# Substitutions in a Minibinder Against a Pentapeptide Repeat Protein

The target is a pentapeptide repeat-containing protein from Sphingobacterium.

Target sequence: MTTEYYEGEKLTSIDFKKNLFEQAEYDNCRFENCDFSASKLNNSIFTDCIFVDCNFSLAELSGTTFQQAIFRDCKLLGLQFQQCNTFGLSFMFENCNIDHASFYQLKIKKTTFKDCQMREVDFSESDLTGSSFYNCDLNQSIFDQTNLEQVDFRNAINITLSPNKNRLRKAKFSLLTLPGLLMEYDIKIES

Starting binder sequence: MERGLRGFRRYGRFLRRQADDGEIDDLSFDRALDVHIDWLDERYGLDLRDDEEFRRRTREIFDDR

Modelled complex:
Amino acid sequence: MTTEYYEGEKLTSIDFKKNLFEQAEYDNCRFENCDFSASKLNNSIFTDCIFVDCNFSLAELSGTTFQQAIFRDCKLLGLQFQQCNTFGLSFMFENCNIDHASFYQLKIKKTTFKDCQMREVDFSESDLTGSSFYNCDLNQSIFDQTNLEQVDFRNAINITLSPNKNRLRKAKFSLLTLPGLLMEYDIKIES
Amino acid sequence: MERGLRGFRRYGRFLRRQADDGEIDDLSFDRALDVHIDWLDERYGLDLRDDEEFRRRTREIFDDR
């Protein structure tokens, strides 16, 4: 084995731009207020890890494994998650800025997004079956050839998508979010 | 593949704005694009750096001032 293994560690207020991030296996670790910006996470393994108040702008994710990862209060701006190792890929996001990120072609069923800013996110060709977008701003996010079966959009904000380009069986919309399915028709919806 | 190319162009424009605003340096900009091109090449069995269509459709991302 050529990589280190860390379990149950708490890493706080580390600037990985100045202290080169060690690519390793992290199991049940907690990262608080760490700066991962432009860090090379490549091939690192994060199992049952929690990231709180971390900055991941431009972090390199090639081959990175996330299993049961929790991102809370993080800046994930522009992250290309499709570059991750897809084996066992699972995470959830709460109160994160995920603007301009990509989940292109990922199988991320039953993923929770809560209170996130998610403008211009690319979900094309992903499998989001059973996922939820609670109080998430999805303005200009792209759902093209996306499996959205059983997805909960009842509390999404600014959701717009074409029903005939996506799988929507049993997806949930509220009367406030339902009009987002009709925006391509340029109709007037009045009360 | 077409959706992958559109995704690359959106990402490239985002990175260009970050570089123009001074949020990232040119090395980080170049590195991020290289990593993404490599991902696409591996994903689709391509050689995008030598692809005339790719170069044409992404020229505004790579132009130097």

All structures and outcomes described here are computed, and none has been confirmed by experiment.

## 1. Val35Thr

Val35, in helix 2 of the starting template, lightly contacts target Glu60, Ser62 and Gln83. Replacing it with threonine is predicted to destabilize the complex. Threonine keeps those contacts, but binder Arg3 no longer rests against target Asp144 and Gln145, and binder Gly4 loses its hydrogen bond to target Tyr104. Since valine and threonine are similar in shape, reduced hydrophobicity may be responsible.

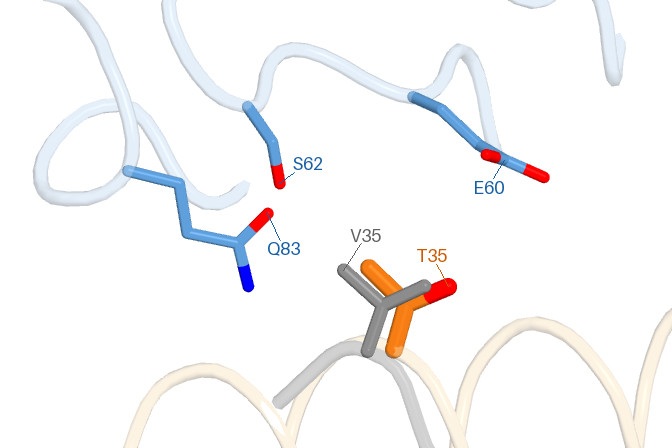
Val35Thr, with the old side chain in gray, the new one in orange, and target Glu60, Ser62 and Gln83 in blue. Each close-up shows one of several predicted models, with close polar atoms joined by dashes; a bond that most other predictions lack is treated as absent in the text.

## 2. Arg17Ser

In helix 1, serine replaces Arg17, which grazes target His100. Computed binding is essentially unchanged, and the template is retained. Serine makes no lasting target contact. Binder His36 gains a hydrogen bond to target Gln83, while binder Arg3, Gly4 and Arg31 give up contacts. The long, charged side chain appears dispensable here.

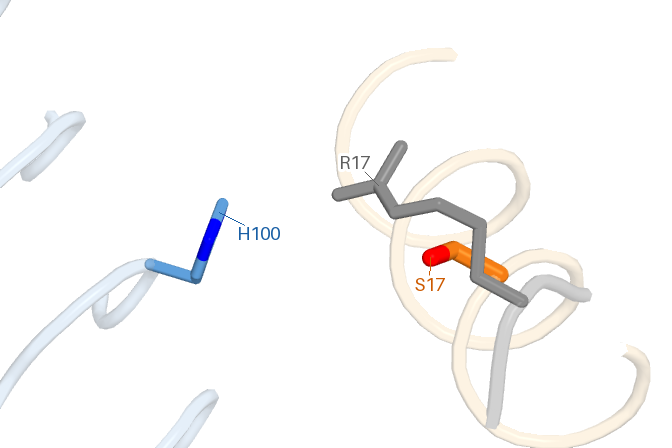
Arg17Ser beside target His100.

## 3. Arg31Asp

Binder Arg31, in helix 2, lies against target Glu60 and forms a salt bridge with it, despite the nearby positive charge of target Lys40. Substitution with aspartate is computed to be strongly unfavorable. The mutant cannot be placed reliably on the target, plausibly because attraction to Glu60 has become repulsion.

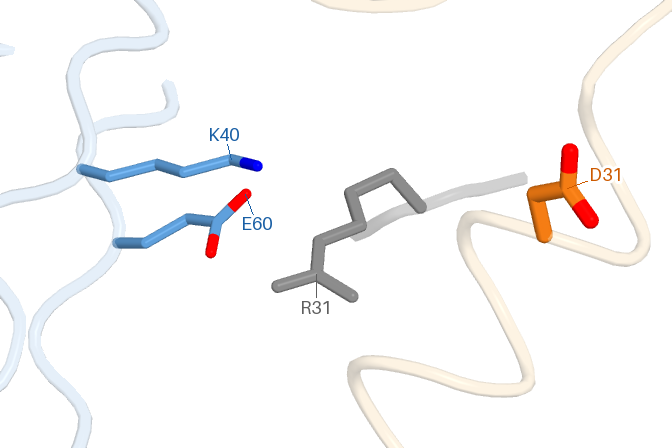
Arg31Asp, overlaid on the template's pose, with target Lys40 and Glu60.

## 4. Arg10Val

This mutant puts valine in place of Arg10, a helix 1 residue resting on target Ile142. Computed binding goes down. Valine has no persistent partner, and binder Arg3 loses its salt bridge to target Glu125, although binder Arg6 gains one to target Asp122. Valine is probably too short to reach the surface that arginine's long chain covers.

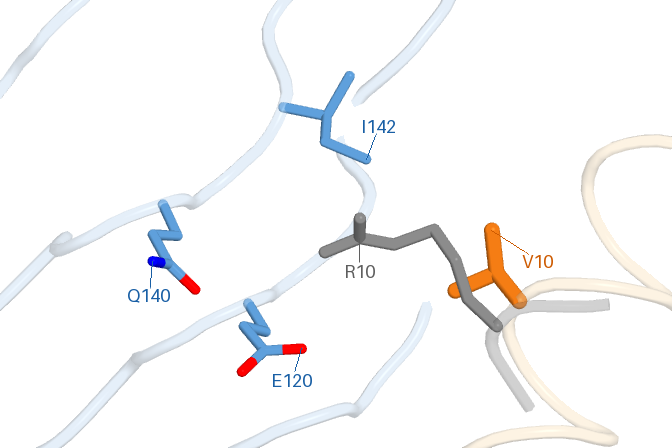
Arg10Val near target Glu120, Gln140 and Ile142.

## 5. Arg17Val

Binder Arg17, with its light contact to target His100, is changed to valine. The substitution is predicted to destabilize the complex severely, and no dependable binding arrangement emerges. Because serine is tolerated, losing arginine is an unlikely explanation. Valine branches close to the backbone and may strain helix 1 or crowd its neighbors.

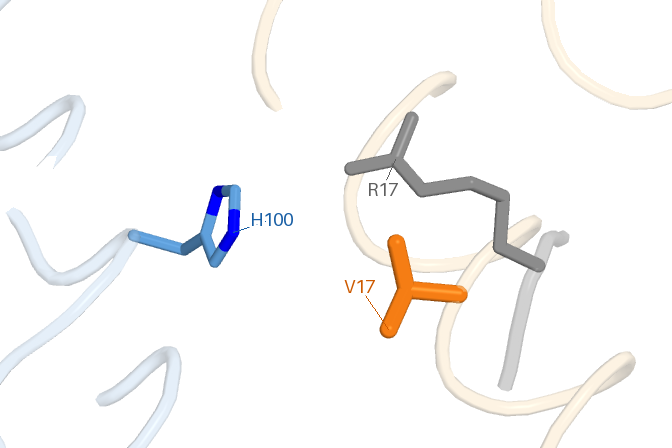
Arg17Val, superimposed on the template's pose, with target His100.

## 6. Tyr44Ile

Tyr44 in binder helix 2 forms hydrogen bonds with target Tyr104 and Gln105. With isoleucine in its place, computed binding goes down sharply. The mutant's position on the target is uncertain. Isoleucine lacks both the reach and the hydroxyl of tyrosine, which likely leaves it unable to engage these polar partners.

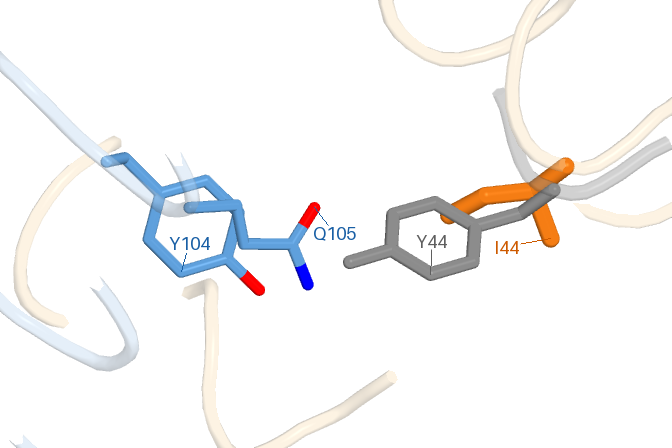
Tyr44Ile with target Tyr104 and Gln105.

## 7. Gly4Ile

Early in helix 1, isoleucine replaces Gly4, whose backbone hydrogen-bonds to target Tyr104. The substitution is computed to be roughly neutral and is not carried forward. That bond disappears, as do the salt bridge from binder Arg6 to target Asp144 and the hydrogen bond from binder Trp39 to target Gln82. A new hydrogen bond between binder His36 and target Gln83 may partly compensate.

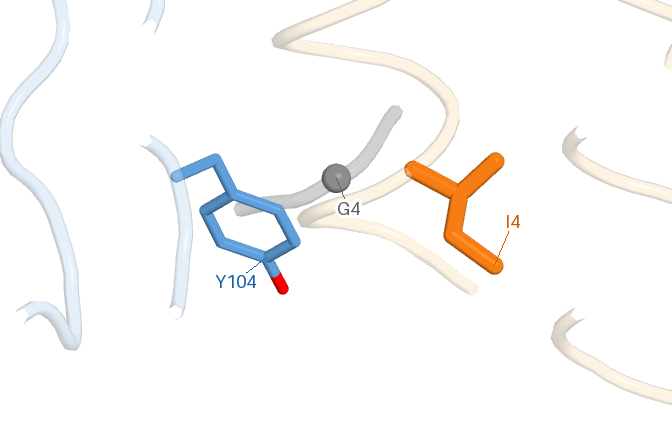
Gly4Ile next to target Tyr104.

## 8. Trp39Thr

Binder Trp39, in helix 2, nestles against target Gln82, Gln83 and Tyr104 and hydrogen-bonds to the Gln82 backbone. Threonine here is predicted to destabilize the complex greatly, leaving no well-defined binding mode. The indole ring offers both a broad surface and a hydrogen-bond donor, a combination that a small side chain probably cannot reproduce.

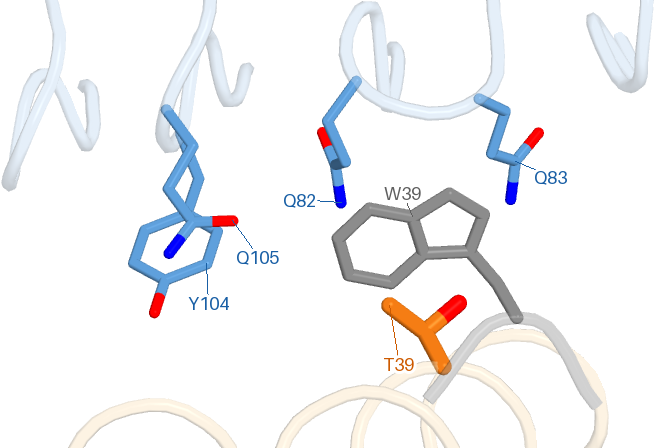
Trp39Thr among target Gln82, Gln83, Tyr104 and Gln105.

## 9. Gln18Leu

Gln18, in helix 1, only brushes target Leu77. When it becomes leucine, computed binding goes up, and this mutant becomes the template. Leu18 itself has no stable target contact. However, binder Tyr11 now meets target Gly78 and binder Leu15 meets target Leu58, while binder Phe14 and Arg31 lose some packing. The benefit may be indirect, with a helix-favoring, nonpolar residue adjusting how helix 1 sits.

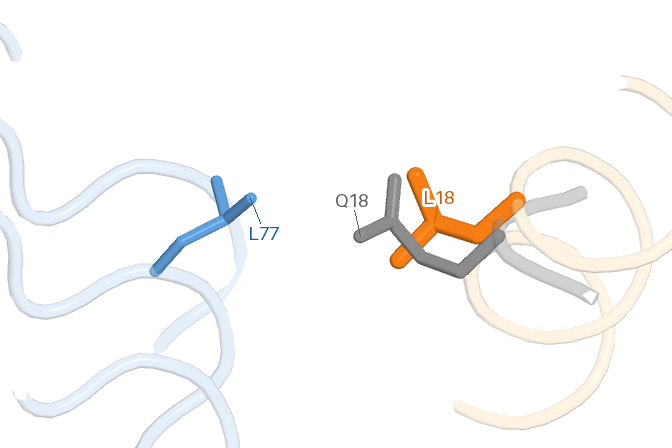
Gln18Leu near target Leu77.

## 10. Tyr44Asn

Asparagine replaces binder Tyr44, the hydrogen-bond partner of target Tyr104 and Gln105. The substitution is computed to be unfavorable. Asn44 holds neither partner, suggesting that polarity is insufficient without reach. The penalty is milder than with isoleucine, although the templates differ and the contacts do not explain the gap.

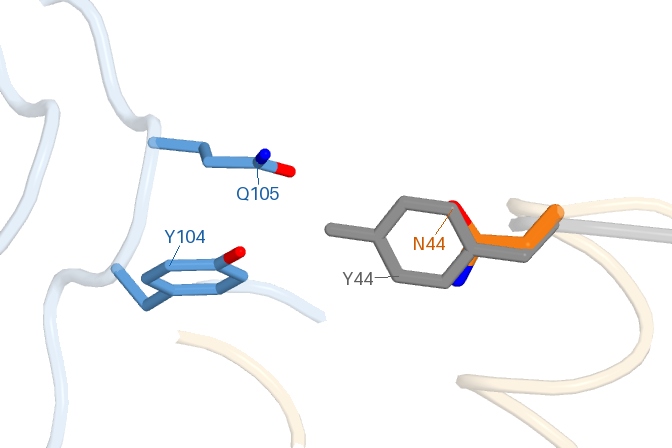
Tyr44Asn with target Tyr104 and Gln105.

## 11. Val35Ala

In the current template, binder Val35 sits against target Glu60. Trimming it to alanine is predicted to destabilize the complex. Alanine keeps that contact, but binder Arg3 loses its packing against target Glu125, Asp144 and Gln145, even as salt bridges form elsewhere. Together with the threonine mutant, this suggests that position 35 needs both bulk and nonpolar character to seat the binder.

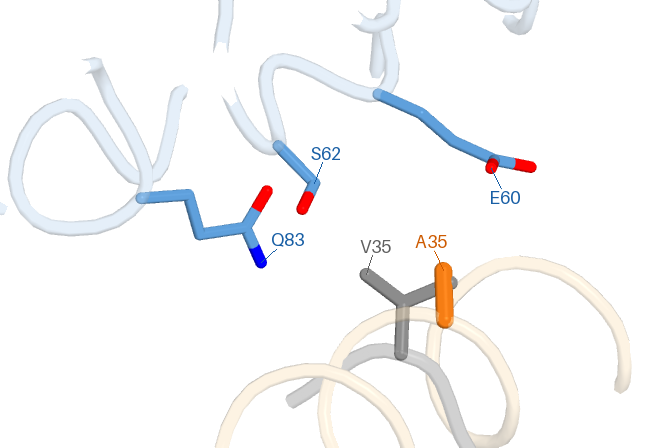
Val35Ala facing target Glu60, Ser62 and Gln83.

## 12. Tyr11Phe

This substitution removes the hydroxyl from Tyr11, a helix 1 residue lying against target Gly78 and Gln80. Computed binding goes down. Phe11 has no consistent target contact, and binder Arg3 and Gly4 lose interactions, while binder Phe14 moves onto target Gly78. The hydroxyl may help position the ring, although no specific hydrogen bond accounts for this.

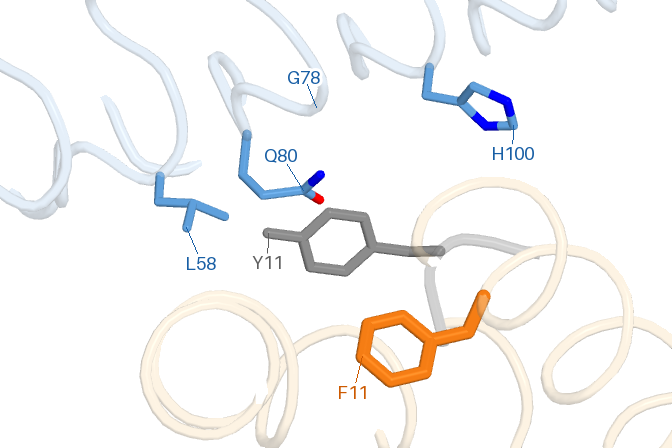
Tyr11Phe with target Leu58, Gly78, Gln80 and His100.

## 13. Ser28Thr

Ser28, in binder helix 2, has no regular partner on the target. Threonine is predicted to stabilize the complex and joins Leu18 in the template. It lightly touches target Ala38 and Leu58, so its extra methyl group may help cover this nonpolar patch. Farther away, binder Arg6 gains a hydrogen bond to target Ser124, and binder Arg10 trades a salt bridge with target Asp122 for a hydrogen bond to the backbone of target Gln140.

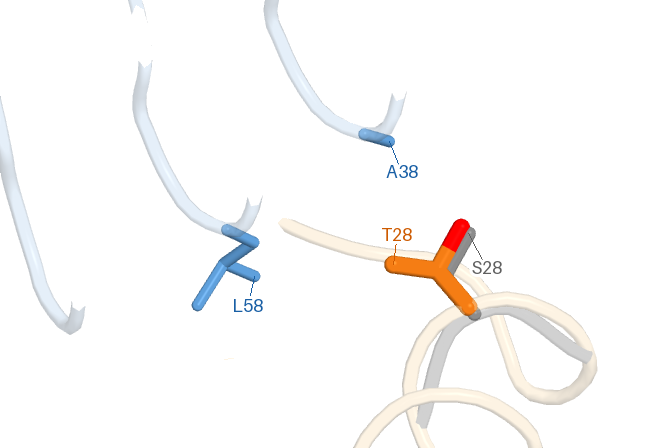
Ser28Thr beside target Ala38 and Leu58.

## 14. Arg6Gln

Binder Arg6, in helix 1, contacts target Ile142, hydrogen-bonds to target Ser124 and forms a salt bridge with target Asp144. Its replacement by glutamine is computed to be favorable, and the template takes on this substitution. Gln6 keeps none of those contacts, but binder Arg10 leaves target Gln140 and recovers its salt bridge with target Asp122. Removing a positive charge one helical turn away may free Arg10 to adopt a better position.

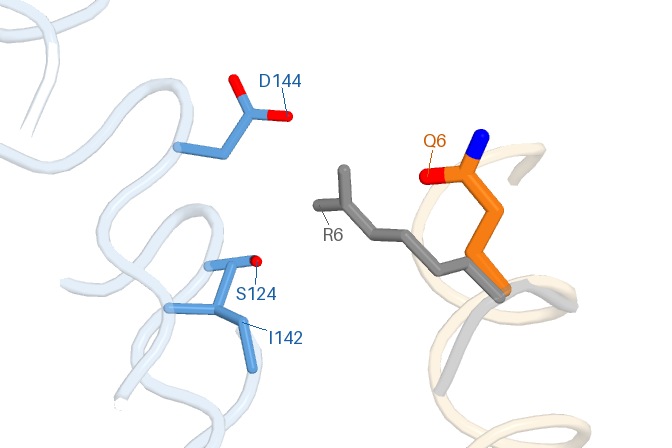
Arg6Gln near target Ser124, Ile142 and Asp144.

## 15. Arg31Asp

Aspartate is introduced at position 31 of the updated template, where arginine still pairs with target Glu60 near target Lys40. Computed binding goes down steeply, and the mutant has no reliable placement. The accumulated substitutions apparently cannot offset charge reversal at this site.

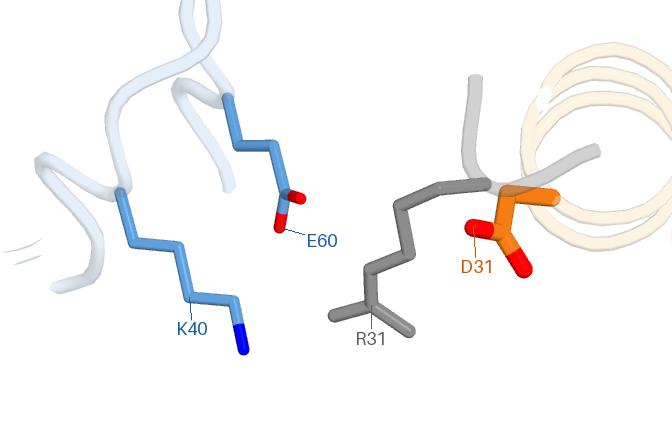
Arg31Asp, laid onto the updated template's pose, with target Lys40 and Glu60.

## 16. Tyr44Asn

Binder Tyr44, still hydrogen-bonded to target Tyr104 and Gln105, becomes asparagine in the same template. This mutant is predicted to destabilize the complex. As before, the bonds vanish without other contacts changing, which points to a local cost of shortening the side chain.

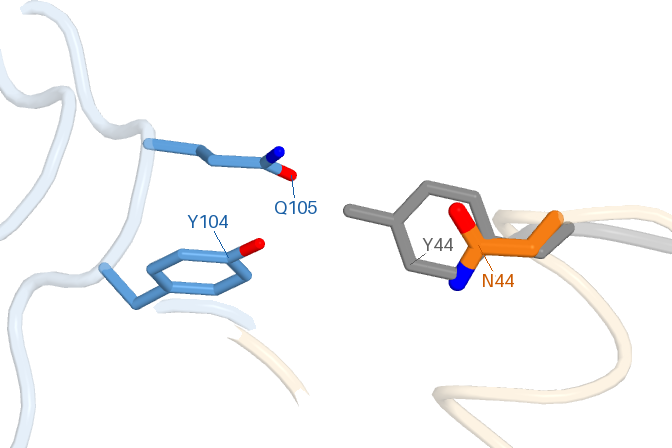
Tyr44Asn beside target Tyr104 and Gln105.

## 17. Tyr11Arg

Binder Tyr11 now lies across target Leu58, Gly78 and Gln80. Arginine at this position is computed to be highly unfavorable. It retains contact with Gln80 and hydrogen-bonds to the Gly78 backbone, but no longer covers Leu58 or Gly78, and binder Val35 loses its packing against target Glu60. A flexible, charged chain seems a poor substitute for the phenol ring on this partly nonpolar surface.

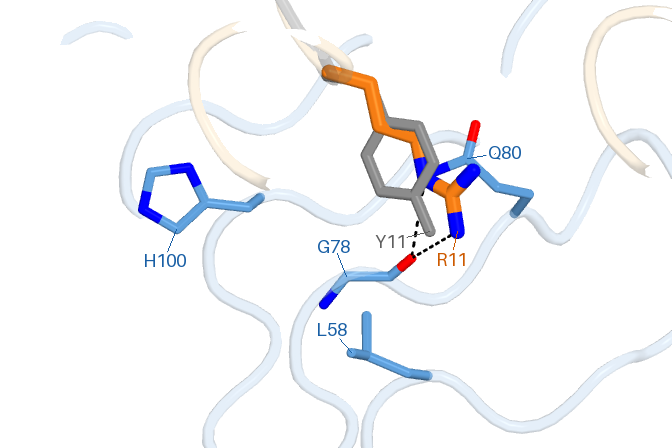
Tyr11Arg with target Leu58, Gly78, Gln80 and His100.

## 18. Arg31Glu

Glutamate replaces binder Arg31, the salt-bridge partner of target Glu60. The substitution is predicted to destabilize the complex markedly, and no trustworthy orientation is found. Since glutamate fares like the shorter aspartate, the likely problem is negative charge facing Glu60, for which nearby target Lys40 does not appear to compensate.

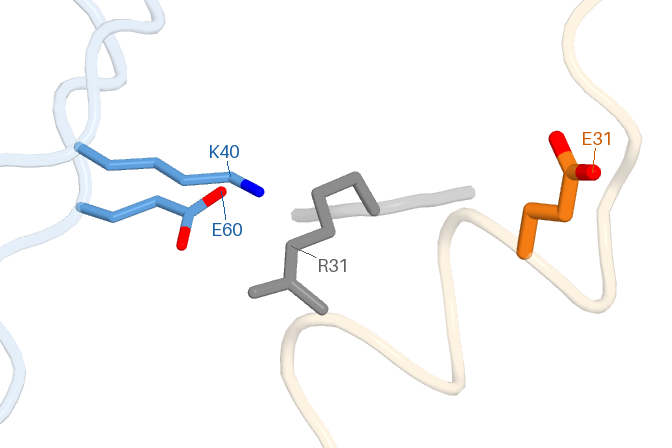
Arg31Glu, overlaid on the template's pose, with target Lys40 and Glu60.

## The resulting design and the target's preferences

The best design combines Gln18Leu, Ser28Thr and Arg6Gln, and its computed binding is far better than that of the starting binder.

Final binder sequence: MERGLQGFRRYGRFLRRLADDGEIDDLTFDRALDVHIDWLDERYGLDLRDDEEFRRRTREIFDDR

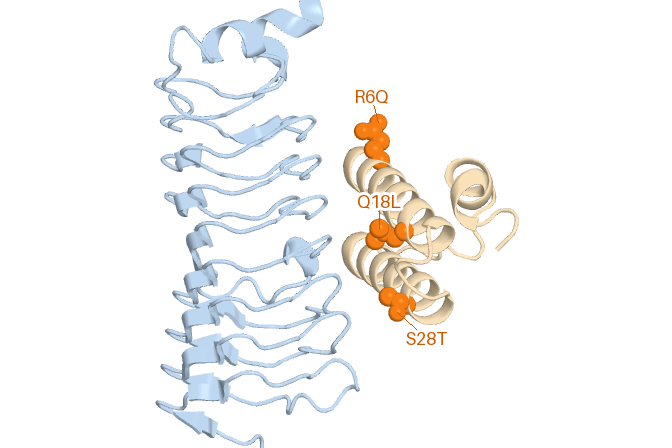
The final complex, with the target in pale blue, the binder in pale orange, and side chains that differ from the start as orange spheres.

The predictions favor a binder anchored by three residues in helix 2. Arg31 supplies a positive charge opposite target Glu60, Trp39 spreads a large aromatic surface over target Gln82, Gln83 and Tyr104, and Tyr44 reaches far enough to hydrogen-bond with target Tyr104 and Gln105. At binder position 35, valine is preferred to a smaller or more polar residue.

In helix 1, they favor tyrosine at position 11, against target Leu58, Gly78 and Gln80, and a long, basic residue at position 10, reaching target Asp122 and Ile142. Binder Arg3, Phe14, Leu15, Ile24 and Arg43 also contact the target, but their preferences are untested. The predicted gains come from residues that end up with little direct contact: neutral glutamine at 6, leucine at 18 and threonine at 28.

The predictions argue against acidic residues at binder position 31, shorter side chains at 10, 39 or 44, phenylalanine or arginine at 11, and valine at 17, even though that position hardly meets the target.